Q: A helix on the target, a Lin0512 family protein from Bacillota, offers a leucine to a nanobody (VHH). How do the two proteins meet?

The target sequence: MKKRYIIEFGTGADLHGGNQTKAAIRAIQDATSRSCLCGLEEVLQGDPLQMHVHAKIGCTDPDSIDKEAVLSAIPVGTGEIEVVPGGLCVPGLSVPEFGQGDTIQIVIAALTVWAEVDSRASDD

The starting nanobody: QVQLAESGGGLVQAGGSLRLSCAASGRTSSIKAMGWFRQAPGKERDFVAGIIKIDGRTYYADSVKGRFTITRDNYKNTLYLQMDSLKPEDTAVYYCKGVYVNSLRVTIEAVWGQGTLVTVSS

Backbone model:
Amino acid sequence: MKKRYIIEFGTGADLHGGNQTKAAIRAIQDATSRSCLCGLEEVLQGDPLQMHVHAKIGCTDPDSIDKEAVLSAIPVGTGEIEVVPGGLCVPGLSVPEFGQGDTIQIVIAALTVWAEVDSRASDD
Amino acid sequence: QVQLAESGGGLVQAGGSLRLSCAASGRTSSIKAMGWFRQAPGKERDFVAGIIKIDGRTYYADSVKGRFTITRDNYKNTLYLQMDSLKPEDTAVYYCKGVYVNSLRVTIEAVWGQGTLVTVSS
């Protein structure tokens, strides 16, 4: 039996100082709980504890991400995480005369979800 | 690492009740979800019930809704399955499954208990 294949997308922002891990967690939450997530509910109907999730995170500073914290935000299933350059950094409120201001970090998450959809044990 | 141990299986007459336990040990704070599965002789392992740690949401297979109740004791790190109105078709080996974050491999992984046999006689 074929495994189901579902892609979910989300965005998250940190408005108070570029905490990219917090933004990534919000992106995962957006991907799993907003209206664009109807595929995840379909996967959960039959076997929610055998779901497998590949999380791809795009952010402006990949090395700053606490991957364990982001993995913890994935609601169910086994999973893995890949963090790559991406996302957006935009200016916040600043005082230009004296240097840099605050920035707003926007992080993108893409979740690929695989699930067993039948009772066949050894397929795949 | 997380380890799971089931208990509470046995022989019971149809219409009876049984309570299964699954004790979790090791790095239990990393557990994200737990559930029960069962495997009848000659059949595949099937989902029975699950519970999500963070919000306590529960899920049940249609065949057990209204008869089985999954709960979790946070202090004891123990998962329970209360099985009421048991039928002969509930006869199976019942397995506990946990899903946890492995910080060394940076993955979310599954772990299974050894299983506990439930036999429902008519």

A: Numbering runs sequentially along each chain, not by an antibody scheme. That leucine, target L49, lies against binder framework residue F37, and binder K97 hydrogen-bonds to its backbone. Binder R27 forms a salt bridge with target E68. In CDR3, I108 rests against target L71, I74, T78 and G79, sharing a backbone hydrogen bond with G79. All structures and outcomes here are predictions, with no measured affinity behind them.

Q: Each variant swaps binder residues in the template, the best design so far. What does A33I+I108F do?

A: It is strongly disfavored by the calculation, with no reliable pose. A33 in CDR1 only grazes target L49, while I108 is closely surrounded. Both swaps add bulk, so crowding is plausible at either place.

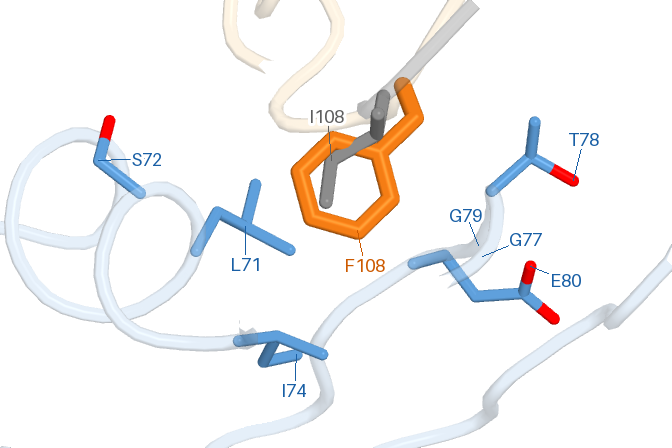
I108F near target L71, I74 and G79, with the old side chain gray, the new one orange and target residues blue. Throughout, dashed lines are the polar contacts of just the one model drawn; some don't hold up in repeat predictions, and the text doesn't count them.

Q: And G50L+I108E?

A: The calculation strongly disfavors it and finds no convincing complex. Leucine may not fit where CDR2's G50 skims target L49, and glutamate would put a charge against the greasy target L71 and I74.

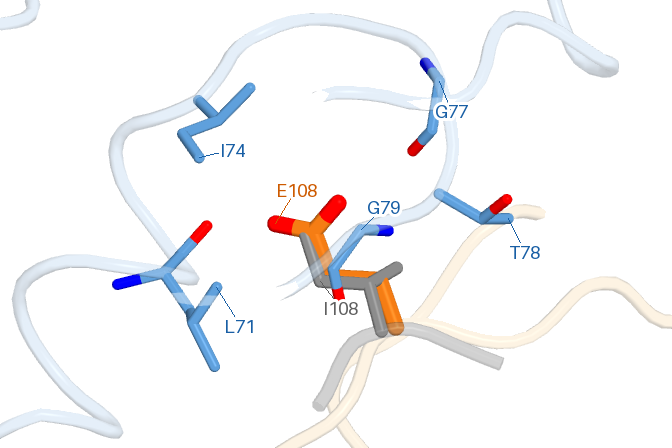
I108E beside target L71, I74 and T78.

Q: What about V101E+S103T, both in CDR3?

A: This is heavily disfavored, and the pose becomes uncertain. In the template, V101 leans on target E68 and L71, and S103 brushes E68. A new glutamate could repel that acid.

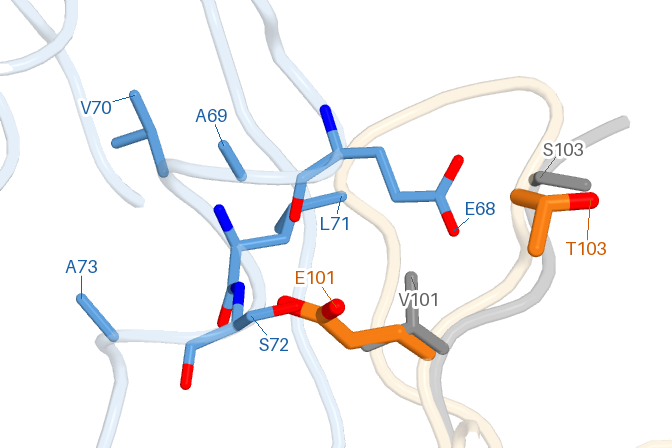
V101E+S103T laid onto the template's pose, near target E68 and L71.

Q: How does Y59L+V101Y fare?

A: It is plainly disfavored. L59 in CDR2 keeps the tyrosine's contact with target P48, and Y101 still meets target E68 and L71. However, binder R27 loses its salt bridge and I108 leaves target I74, suggesting a slightly shifted fit.

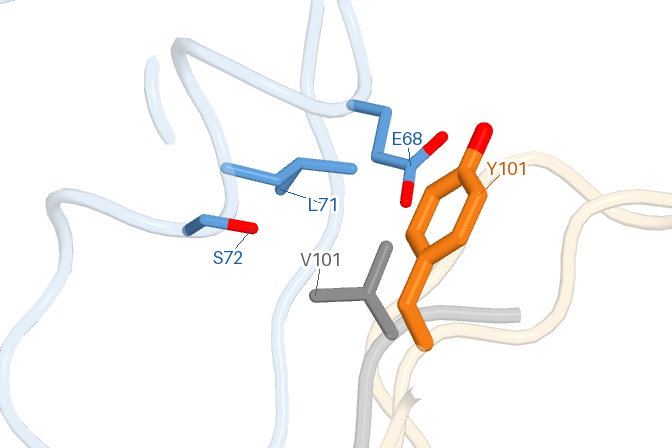
V101Y with target E68, L71 and S72.

Q: What comes of A33G+I108V?

A: The calculation is indifferent, so the template stays. G33 grazes target L49 as alanine does. The shorter V108 no longer reaches target I74 but keeps its other contacts, including the backbone bond. Gains and losses elsewhere seem to balance.

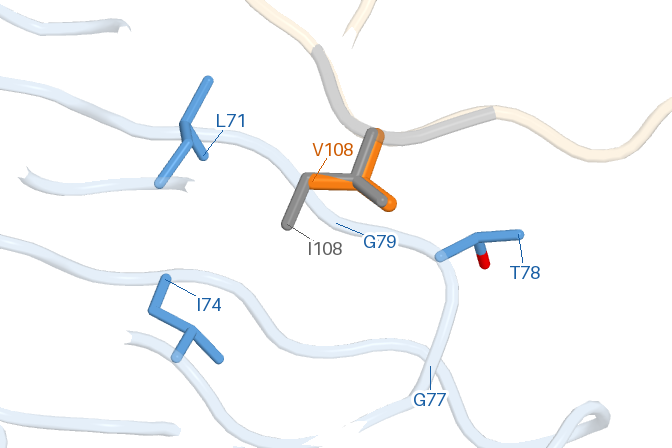
I108V among target L71, I74 and G79.

Q: And G35L+G50I, in CDR1 and CDR2?

A: The pair is strongly disfavored, leaving no dependable pose. Both glycines just touch target L49, so their lack of side chains may provide room that bulky replacements take away.

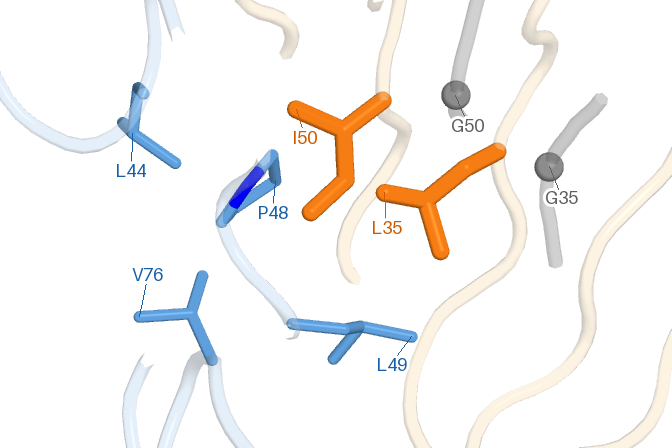
G35L+G50I near target P48, L49 and V76.

Q: What happens with G35V+V101H?

A: It is sharply disfavored, and no clear docking emerges. Valine adds branching near target L49, while histidine brings a polar ring toward target E68 and L71. Either could be responsible.

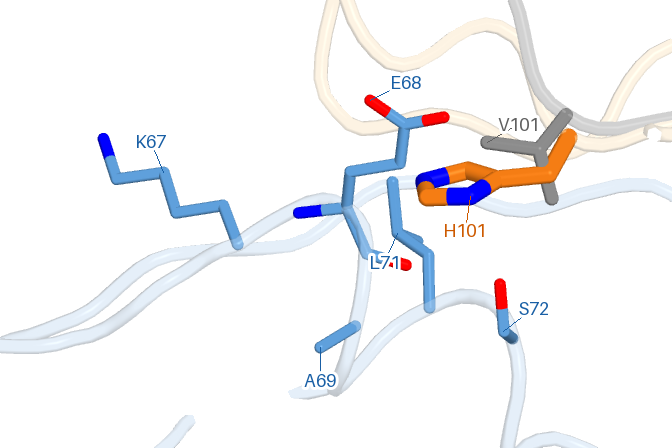
V101H laid onto the template's pose, beside target E68, L71 and S72.

Q: What of G35A+V101S?

A: The calculation strongly disfavors this too, with no settled pose. Even a methyl group may be too much near target L49, or serine may cover target L71 less well than valine.

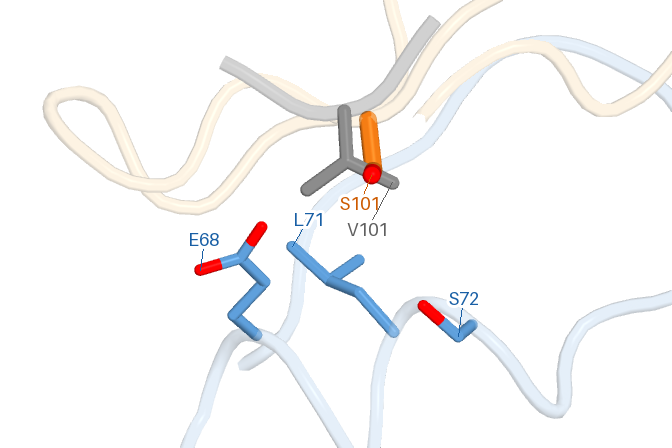
V101S facing target E68, L71 and S72.

Q: How about S103A+I108L?

A: It is heavily disfavored and lacks a trustworthy pose. The template's contacts do not explain this: S103 scarcely meets target E68, and leucine matches isoleucine in size and greasiness.

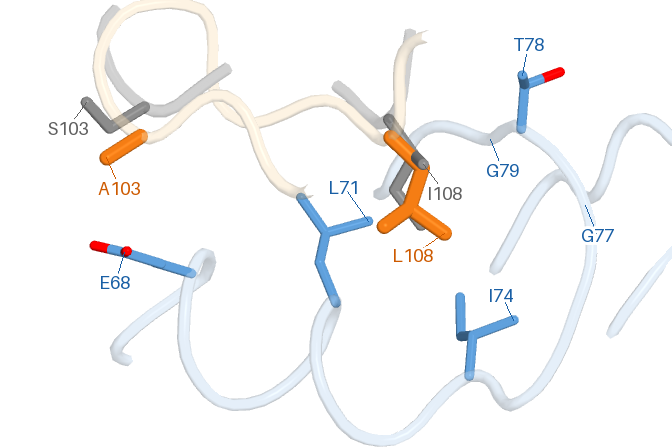
S103A+I108L with target E68, L71 and I74.

Q: And T107R+I108L, neighbors in CDR3?

A: This is neither favored nor disfavored, and the template stands. T107 only skims the target, whereas R107 forms a salt bridge with target E80. L108 keeps isoleucine's contacts and adds target G77. Leucine can therefore fit here, which casts suspicion on S103A in the previous variant.

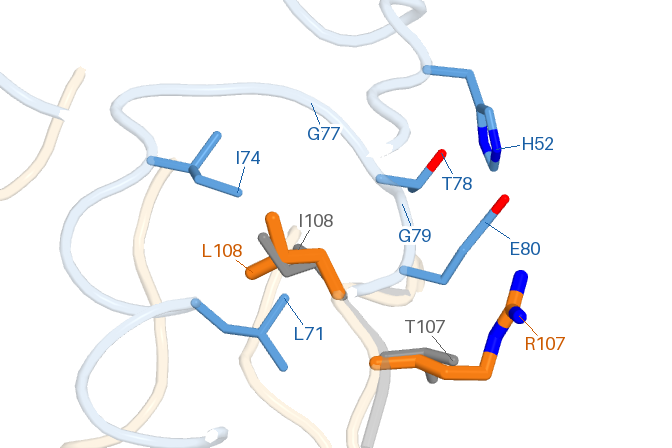
T107R+I108L beside target L71, G79 and E80.

Q: What does K97F+I108Y give?

A: A strongly disfavored variant with no credible pose. In CDR3, phenylalanine cannot supply lysine's hydrogen bond to the target L49 backbone, and tyrosine may overfill the space beside target L71 and I74.

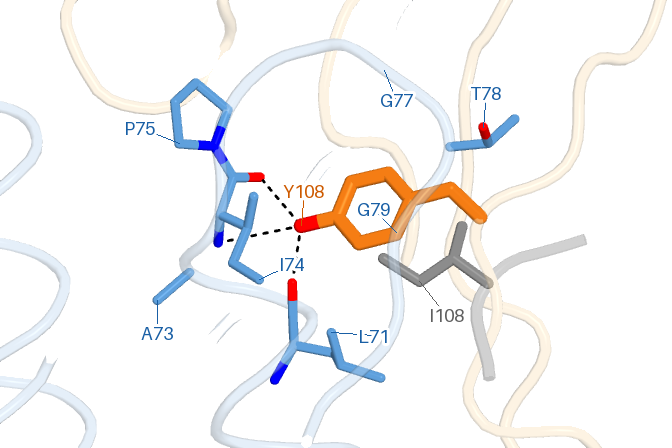
I108Y near target L71, I74 and T78.

Q: And K97S+V99F?

A: The calculation disfavors it by a wide margin and cannot place it reliably. Serine is probably too short for lysine's bond. CDR3's V99 lightly touches target L49, G77 and T78, where a rigid ring may not fit.

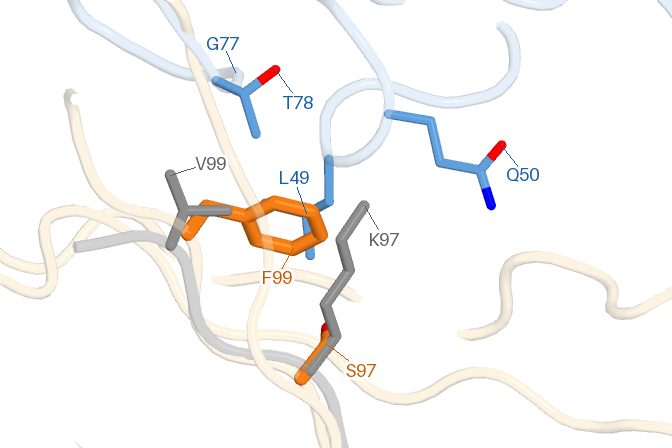
K97S+V99F laid onto the template's pose, near target L49, G77 and T78.

Q: Where does K32S+V101H land?

A: It is clearly disfavored. K32 in CDR1 hydrogen-bonds to the backbone of target S72 and I74, but S32 makes no lasting contact. H101 trades target E68 and L71 for S72. Binder R27's salt bridge also goes, as do contacts from I52 to target V76 and I108 to target I74.

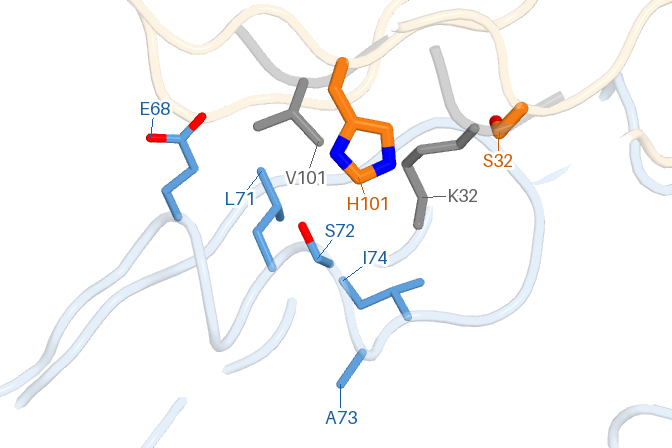
K32S+V101H with target E68, S72 and I74.

Q: What about T107F+I108Y?

A: Strongly disfavored by the calculation, it has no well-defined pose. Two rings replace smaller side chains along the target strand at G79 and E80, possibly obstructing the backbone pairing.

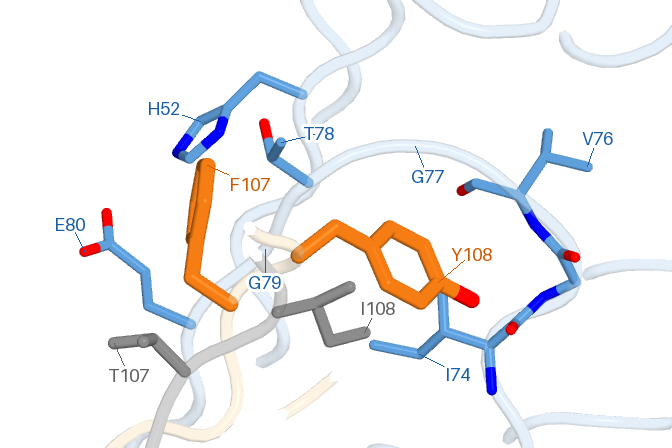
T107F+I108Y laid onto the template's pose, along target T78, G79 and E80.

Q: How does G50S+V99Q do?

A: It is clearly favored and becomes the template. S50 now rests on target L49, which glycine hardly reaches. Q99 turns valine's glancing contacts into packing and hydrogen bonds with the backbone of target L49 and G77, though binder K97 loses its bond to L49. A flexible amide seems suited to these backbone groups, but neither swap is tested alone.

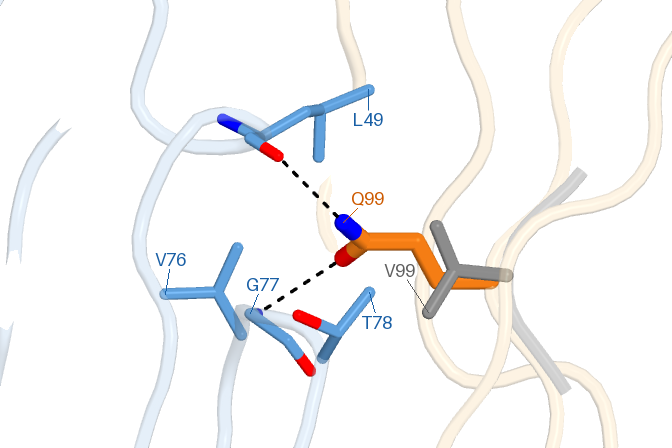
V99Q next to target L49, V76 and G77.

Q: On that template, what does I54T+I108P do?

A: The calculation strongly disfavors it, and no firm pose remains. Threonine offers target P75 less greasy surface than CDR2's I54. Proline lacks a backbone NH, so it could break the pairing with target G79.

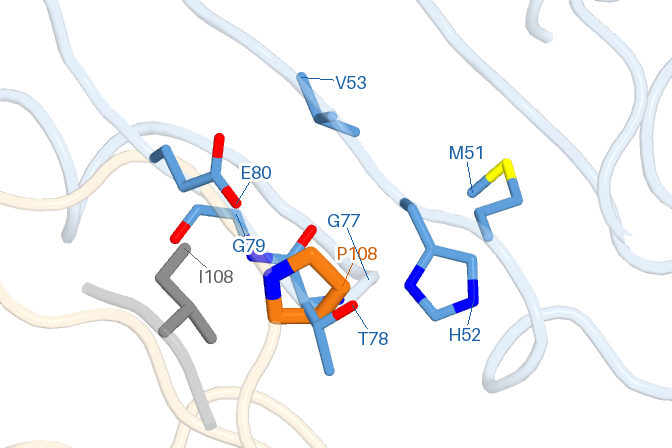
I108P laid onto the template's pose, by target T78, G79 and E80.

Q: And K32N+L104E?

A: The calculation plainly favors it, and both swaps carry forward. N32 keeps the bond to the target I74 backbone but gives up lysine's packing and its bond to target S72. Position 104 in CDR3 has no stable target contact before or after. Binder K97 regains its bond to target L49 and V101 picks up target S72, so the benefit may be indirect.

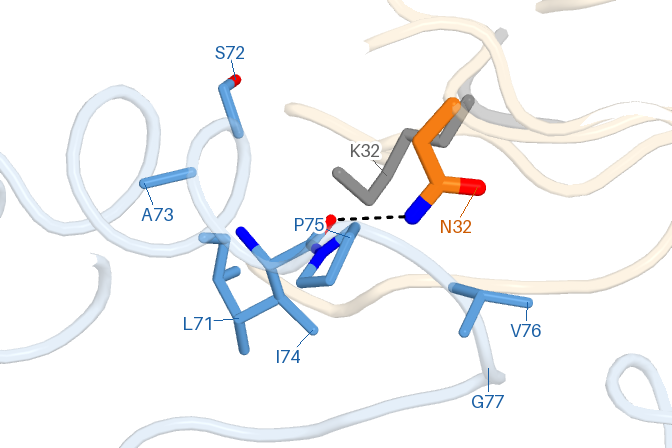
K32N near target S72, I74 and P75.

Q: What follows from S50A+I108L?

A: The calculation shows no real preference, so the template is kept. A50 touches target P48 as well as L49, and L108 reproduces isoleucine's contacts. Small size may matter more at 50 than serine's hydroxyl.

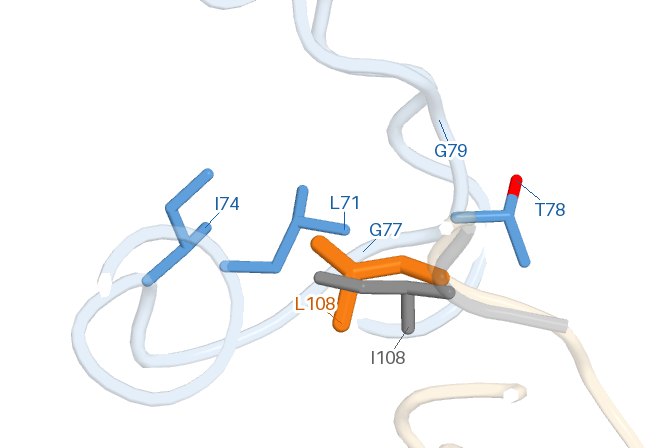
I108L with target L71, I74 and G79.

Q: Which design is best overall?

A: The one carrying K32N+G50S+V99Q+L104E, which the calculation strongly favors over the start and models with a confident interface.

Its sequence: QVQLAESGGGLVQAGGSLRLSCAASGRTSSINAMGWFRQAPGKERDFVASIIKIDGRTYYADSVKGRFTITRDNYKNTLYLQMDSLKPEDTAVYYCKGQYVNSERVTIEAVWGQGTLVTVSS

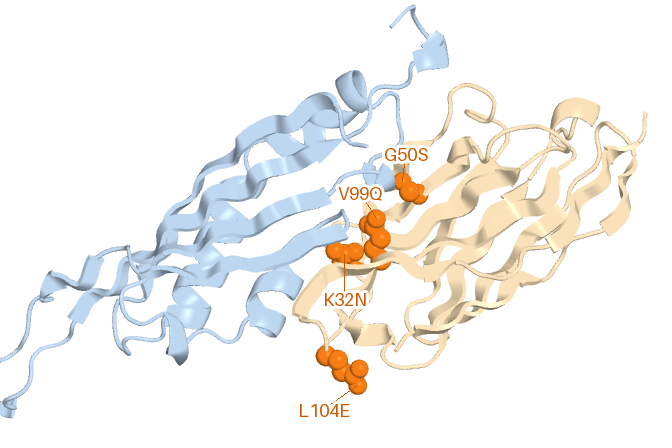
The final complex, target pale blue and binder pale orange, with side chains that differ from the start as orange spheres.

Q: What does this target want from a binder?

A: The predictions favor a close fit around target L49, with glycine at binder position 35, a small residue at 50, and K97 and Q99 bonding to the target backbone. They favor N32 bonding to the backbone of target I74, R27 pairing with target E68, and a compact valine at 101 against target L71. Position 108 suits a medium aliphatic side chain that covers target L71 and preserves the backbone bond to G79. Binder F37, F47, I52, I54 and Y59 supply the surrounding packing.

Because the swaps come in pairs, individual blame is uncertain. Still, the predictions argue against rings, acid or proline at 108, bulk at 35 or 50, a ring at 99, and replacing K97, V101 or S103.